Client: How does a nanobody grip a site that mixes oily side chains, acidic groups and strand backbone? My target is the ATP synthase epsilon chain from Bacilli.

Target: MKLKIVSPMGQFFEGEVEGFVINTKEGQQTVLEEHIDCLSFFDYSEISILDAVASDPIFVALGYLHLVQNEANIMAQFASTDAEQAERIFERLNKRKQTESRRSDDKRIF

Starting nanobody: QVQLQESGGGLVQAGGSLRLSCAASGNTRTILGTGWYRQAPGKEREFVAAITRSGKTNYADSVKGRFTISRDNAKNTVYLQMNSLKPEDTAVYYCASNGKQYWGQGTQVTVSS

Modelled complex:
């Protein structure tokens, strides 16, 4: 199946994979060929490619999985192979998201 | 994109050694790991060895103890040291990154009996 991972920095990954594991707000999903179409959101996730004897995981923050007809598109605000960096960046982005959500409810200035 | 170039193949007598190199260029920061696969005539391509970005190594049972995979991050190059070579190791050896996402052109290894 085809997997693509994109962030504002550009395309992070594109390739044919046998499958992958991702954690979304719906729980941990194992995506293989012939998986049903879905749209699933995540705050922070570790993506494991199922032929992982040859690859490290990918860490993604604040995005979604869009799976249509054996093509998986993952859109995220941040993607990295460095777990510590990804967690630190997620904390920053998540704090900004919470502040902007409160701004839409309140009359605050920045 | 990532481009991979193998080198170091050739003809060697049984019991001999070769070292293969896989040089990566392009957007190498997206490489999650690099591995070696081989294909003998009339056979399917099979896994040989891999090293991930974090340094985890994996070997096929048929090569454990004889082959060693290593990486030089400064050169963006992955090496396969092949010792105690057997005629059954004769194949085209391919390097690949991120499982099977990017492939090199292949290098021929021939082990004479």
């Amino acid at each position: 199946m085809k997997l693509k991972i994109v962030s504002p920095m550009g395309q992070f990954f594109e390739g044919e994979v046998e499958g992958f594991v991702i954690n979304t707000k719906e729980g941990q999903q194992t995506v293989l060929e012939e998986h049903i179409d879905c749209l699933s959101f995540f705050d922070y996730s570790e993506i494991s490619i199922l032929d992982a004897v040859a690859s490290d995981p990918i860490f993604v923050a604040l995005g979604y999985l869009h799976l249509v007809q054996n093509e998986a598109n993952i859109m995220a605000q941040f993607a990295s192979t460095d777990a510590e960096q990804a967690e630190r960046i997620f904390e920053r982005l998540n704090k900004r998201k919470q502040t902007e959500s409160r701004r839409s409810d309140d009359k605050r200035i920045f | 994109q990532v481009q991979l170039q193998e080198s170091g193949g050739g003809l060697v007598q049984a019991g001999g050694s070769l070292r293969l190199s896989c040089a990566a260029s392009g957007n190498t920061r997206t490489i999650l790991g690099t591995g070696w696969y081989r294909q003998a005539p009339g056979k399917e391509r099979e896994f040989v060895a891999a090293i991930t970005r974090s340094g985890k190594t994996n070997y096929a049972d048929s090569v454990k103890g004889r082959f060693t995979i290593s990486r030089d991050n400064a050169k963006n190059t992955v090496y396969l040291q092949m010792n105690s070579l057997k005629p059954e190791d004769t194949a085209v050896y391919y390097c690949a990154s991120n499982g099977k996402q990017y492939w090199g052109q292949g290098t021929q290894v021939t082990v004479s009996s």

Consultant: It must cover the oily patches while giving buried polar groups partners. Every structure and effect here comes from a prediction model, without binding measurements. Numbering runs sequentially along each chain, not by an antibody scheme. Each step mutates the reference, the best nanobody so far.

Client: Take N98W in CDR3. The variant and the starting reference bind about equally: true or false?

Consultant: True, as predicted. Asparagine only grazes the target, whereas tryptophan rests against its F13, I49, S55 and I58. But the pose shifts and binder L32 loses its backbone hydrogen bond to target D56, perhaps cancelling the gain.

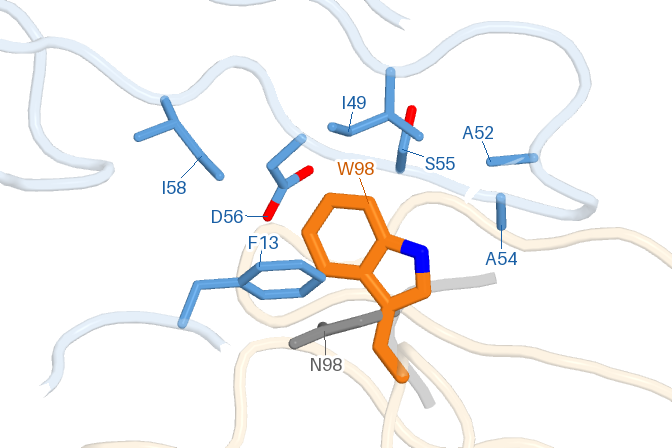
N98W near target F13, I49 and I58, with the old side chain gray, the new orange and the target blue. These views use one predicted model apiece and draw its polar contacts as dashes; the text follows the consensus of the predictions, so the two can differ.

Client: Say whether T30M in CDR1, S54N in CDR2 and Q101M in CDR3 together raise binding.

Consultant: They do, greatly, in the prediction, making a new reference. M30 reaches target Q11, F13 and E14, and N54 adds a hydrogen bond to the target's T81 backbone. M101 trades a hydrogen bond for broader contact along target K2, E14, G15 and E16, which suits a flexible nonpolar chain. None can be credited individually.

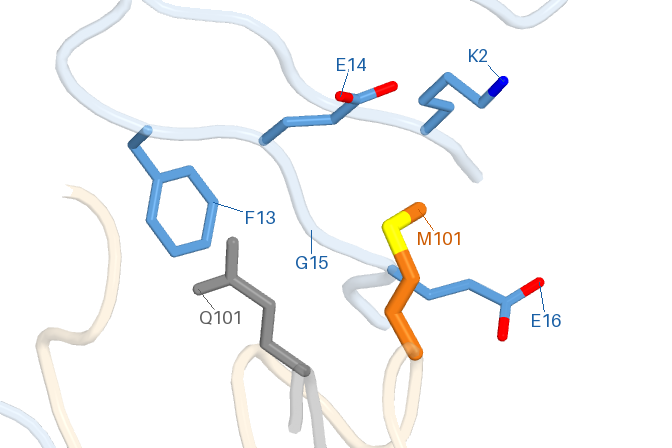
Q101M beside target K2 and E14 through E16.

Client: Following N54S and M101Q, how does the binder compare?

Consultant: It is predicted to bind far worse. The pose shifts, serine loses the bond to target T81, and glutamine retains only target G15. M30 remains, so it evidently cannot sustain the gain alone.

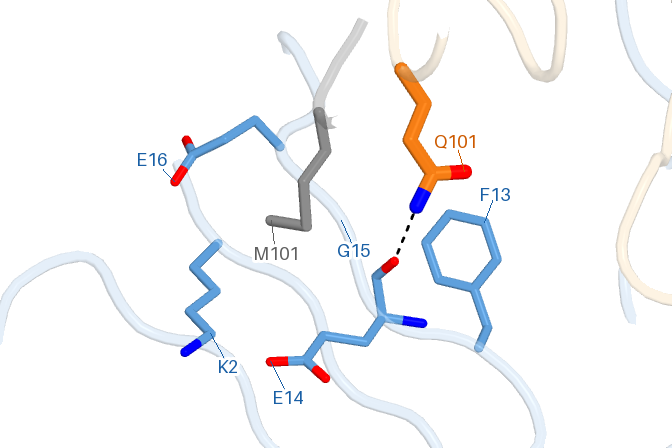
M101Q beside target K2 and E14 through E16.

Client: N54Y, with N98Y and G99K in CDR3, leaves binding about equal. True or false?

Consultant: False; predicted binding is far worse, with no reliable pose. In the reference, N54 hydrogen-bonds to target D56 and T81, and N98 to the target backbone at E14 and E16. Disturbing these could be costly, but that is conjecture.

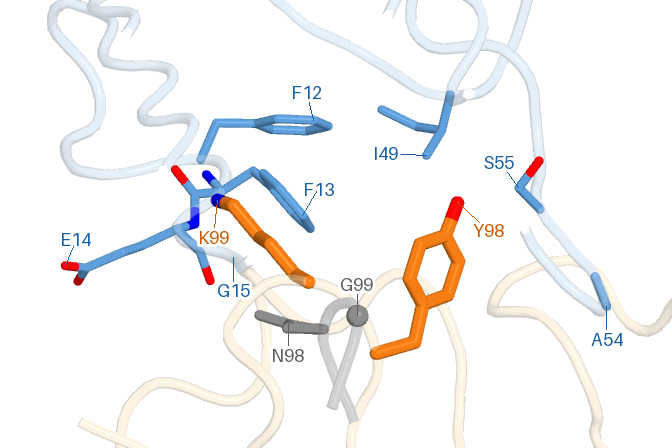
N98Y and G99K laid onto the earlier pose, near target F13, E14 and A54.

Client: Do N98H and Y102H, both in CDR3, raise binding?

Consultant: No, they lower it sharply in the model, which cannot place the binder confidently. Y102 has little contact to lose, so I suspect the loss of N98's fit against the strand, though neither mutation is isolated.

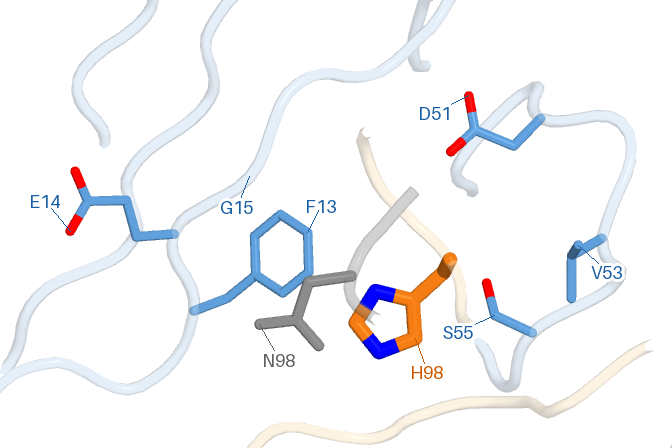
N98H near target F13, E14 and V53.

Client: Where do R53N and N58I in CDR2 leave us?

Consultant: Below the reference in predicted binding. Binder residue 53 still bonds to target D56 through its backbone, but loses its positive charge. Isoleucine's side chain cannot replace asparagine's hydrogen bond to the target's V53 backbone. Either loss might matter.

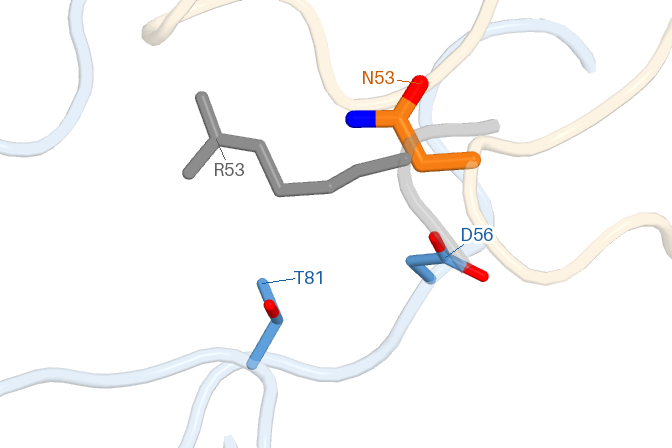
R53N beside target D56 and T81.

Client: M30Y and L32M in CDR1, plus R53K, match the reference. True or false?

Consultant: True, roughly, by prediction. In a shifted pose, Y30 meets target F12 instead of Q11, F13 and E14. M32 still covers the target's F12 and F13, and K53 keeps the backbone bond to target D56. New nonpolar contacts with target A52 and V53 may offset hydrogen bonds lost elsewhere.

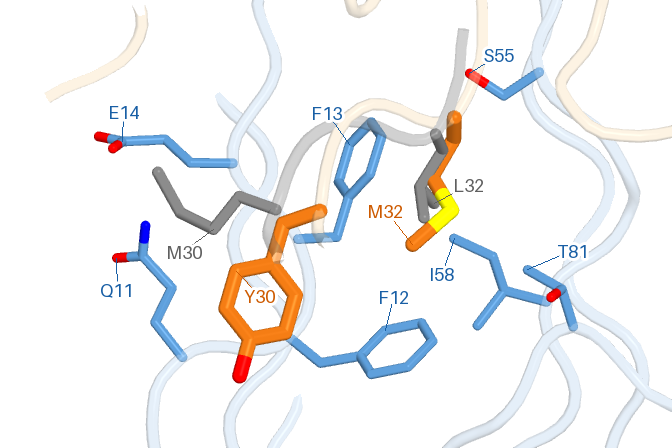
L32M and M30Y near target F12, F13 and I58.

Client: Say whether A96V in CDR3 raises binding.

Consultant: It does, the model says, and it becomes the reference. Alanine has no lasting contact, while valine reaches target V53. Binder A50 also meets that valine, and framework F47 meets target A52. A little extra hydrocarbon seems to help seat this nonpolar loop.

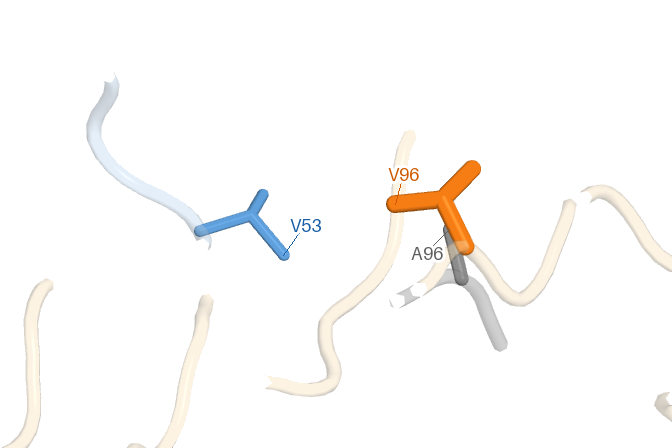
A96V beside target V53.

Client: Following M30S, how does the binder compare?

Consultant: Predicted binding is comparable, so the reference stays. Serine only skims the target's Q11 to F13, where methionine lies against the strand. Those methionine contacts apparently contribute little.

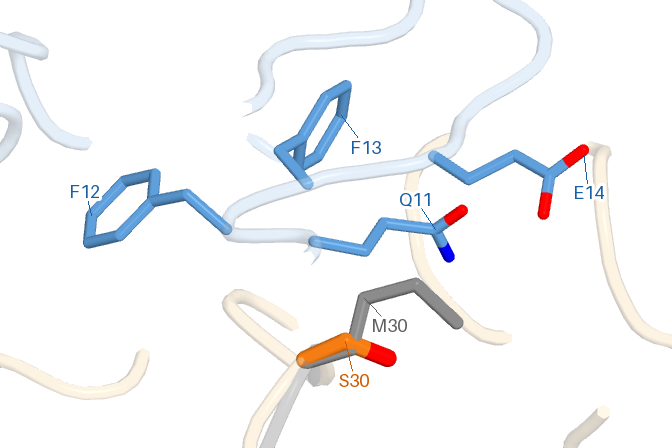
M30S beside target Q11 through E14.

Client: G99Q with Y102K binds about as well as the reference. True or false?

Consultant: False; it is computed to bind far worse. Glutamine gains no firm contact, lysine loses tyrosine's hydrogen bond to target E14, and binder F47 leaves target A52 and V53. Glycine may let CDR3 sit closer, though the two effects are entangled.

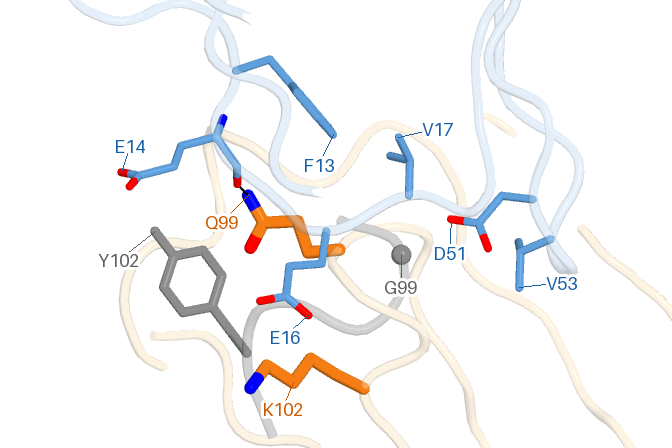
G99Q and Y102K near target E14, E16 and V53.

Client: Does Y102E alone raise binding?

Consultant: No, it lowers predicted binding. The hydrogen bond to target E14 disappears, and F47 again leaves the target's loop, despite new hydrogen bonds elsewhere. Glutamate may be repelled by this acidic strand, but lysine also loses contact, so the missing tyrosine could matter more than charge.

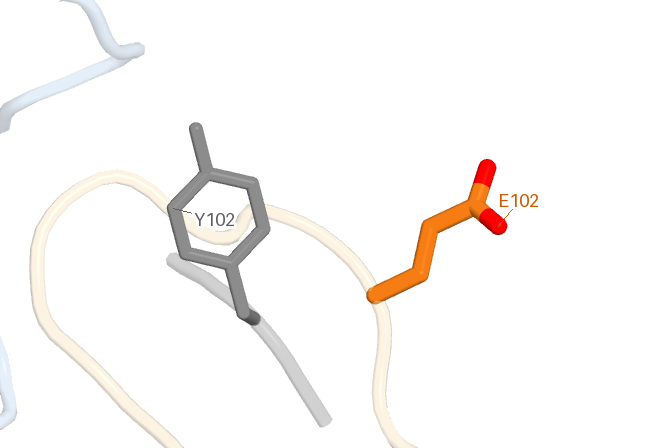
Y102E, with the old binder laid onto the new pose and no target residue close enough to draw.

Client: How does the binder fare after T52Y in CDR2, N54L and V96L?

Consultant: Far worse, in the prediction. Y52 makes new contacts along the target's loop, and L96 still touches target V53. Yet the side-chain hydrogen bonds from binder positions 52 and 54 to target D56 vanish. Covering a carboxylate while removing its partners is a plausible penalty.

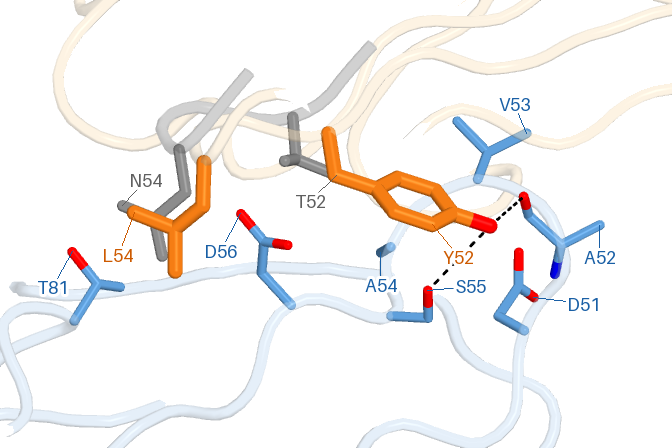
T52Y and N54L beside target A52 through D56.

Client: A50L in CDR2 with N98F leaves binding about equal. True or false?

Consultant: False; predicted binding is far worse, and the pose is uncertain. Leucine might crowd target V53, which A50 already touches, and phenylalanine lacks asparagine's polar amide. Bulk at 98 is not a sufficient explanation, since tryptophan is tolerated in the starting design.

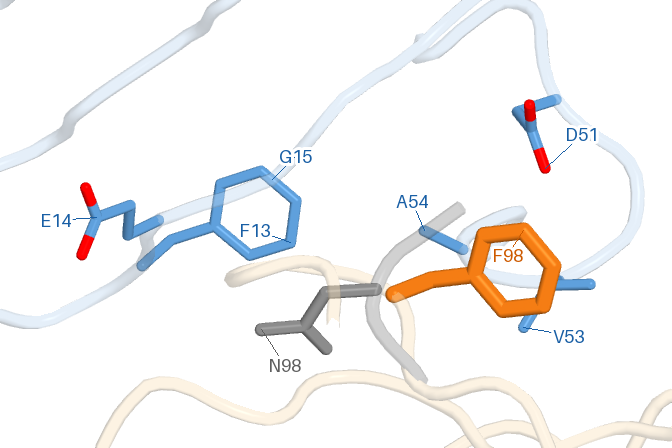
N98F laid onto the earlier pose, near target F13, E14 and V53.

Client: Say whether L32F and V96Y raise binding.

Consultant: They don't; modelled binding falls steeply. F32 keeps leucine's partners on the target, but Y96 loses target V53, and binder F47 and N58 let go of target A52. That suggests tyrosine fits poorly there, without clearing F32.

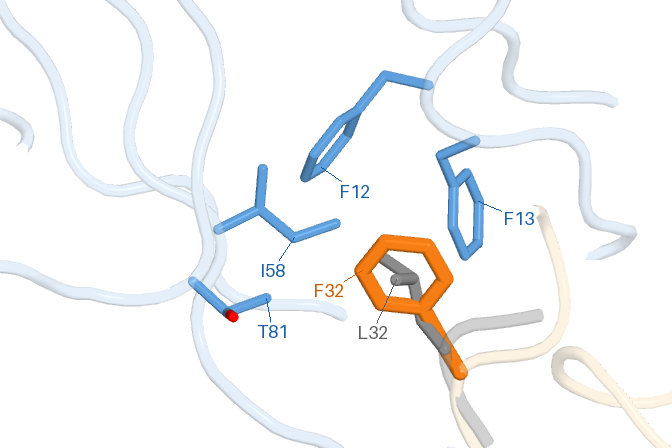
L32F among target F12, F13, I58 and T81.

Client: Following M30T and N54G, how does the binder compare?

Consultant: It is predicted to bind better and becomes the reference. T30 touches target F12, while G54 keeps only a backbone bond to target D56. These reduced contacts don't explain the gain. A subtle resettling might: binder G99 now bonds backbone to backbone with target V53, and binder K100 lies against target E16.

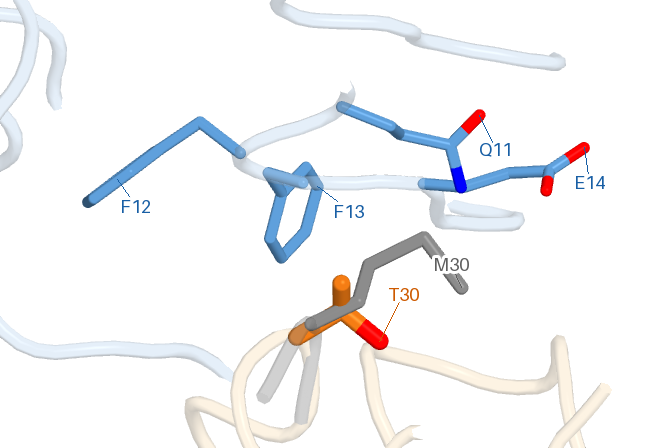
M30T beside target Q11 through E14.

Client: G54R with V96I matches that reference. True or false?

Consultant: False; the prediction is far worse. Arginine lies against target D56 and T81 without forming a salt bridge, and isoleucine touches target V53 more firmly. However, the contacts just gained by G99 and K100 disappear, so added bulk may unseat CDR3.

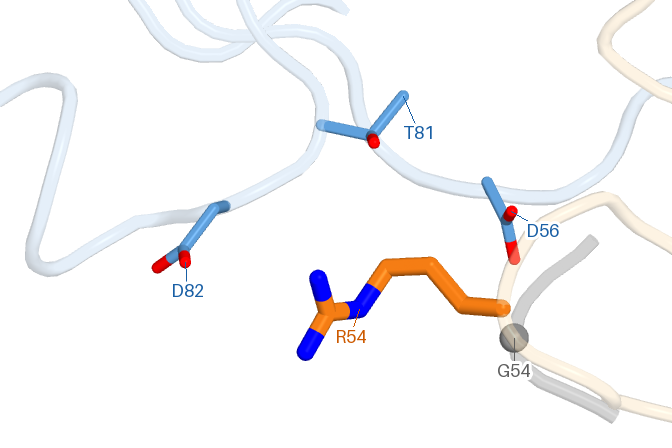
G54R near target D56, T81 and D82.

Client: Do N58W, G99Y and Y102H raise binding?

Consultant: No, predicted binding drops greatly, with no trustworthy pose. In the reference, N58 and G99 hydrogen-bond to the target backbone at A52 and V53, while Y102 hardly meets target E14. Large rings could obstruct that close approach, though this is a guess.

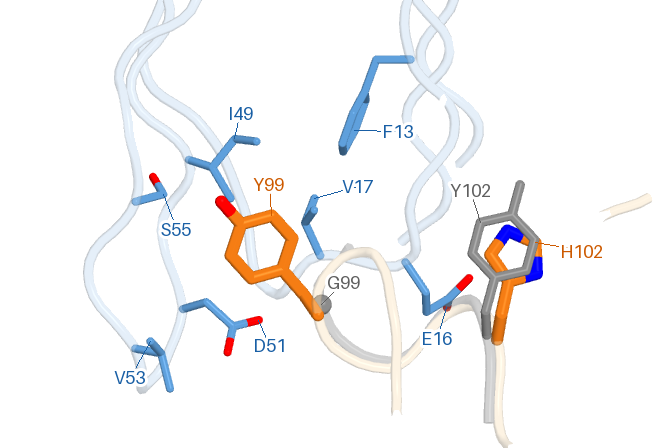
G99Y and Y102H with target F13, E16 and V53.

Client: Which design is best overall?

Consultant: The one from the M30T and N54G step. It differs from the start by S54G, A96V and Q101M, and is predicted to bind far better, with a confident interface.

Final nanobody: QVQLQESGGGLVQAGGSLRLSCAASGNTRTILGTGWYRQAPGKEREFVAAITRGGKTNYADSVKGRFTISRDNAKNTVYLQMNSLKPEDTAVYYCVSNGKMYWGQGTQVTVSS

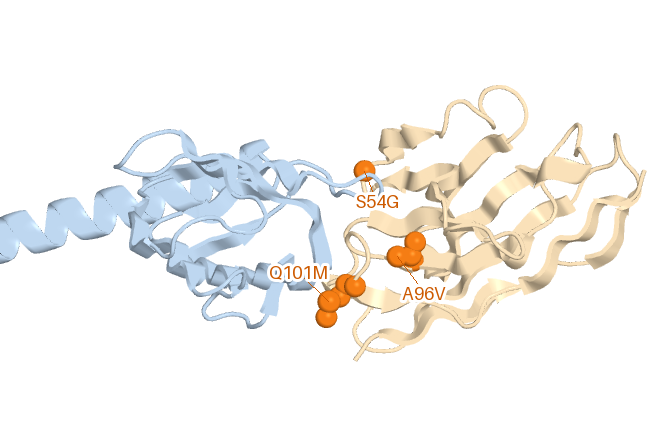
The final complex, with the target pale blue, the binder pale orange and side chains differing from the start as orange spheres.

Client: So what does this target want?

Consultant: The predictions favor nonpolar cover alongside backbone hydrogen bonds. Binder L32 covers target F12, F13 and I58, while binder F47, a small A50 and a compact V96 gather around target V53. M101 lies along the target's E14 to E16, although its contribution is never isolated.

On the polar side, they favor binder T52 and the G54 backbone bonding to target D56, and binder N58, N98 and G99 bonding to the target's backbone. Binder K100 supplies a positive charge for target E18 and D51. Position 30 is forgiving.

Avoid glutamate in place of Y102. Be wary of bulky replacements at binder positions 50, 52, 54, 58 and 99, or anything larger than valine at 96, though those warnings rest on combined mutations. Extra contact is not enough if it displaces the hydrogen bonds around it.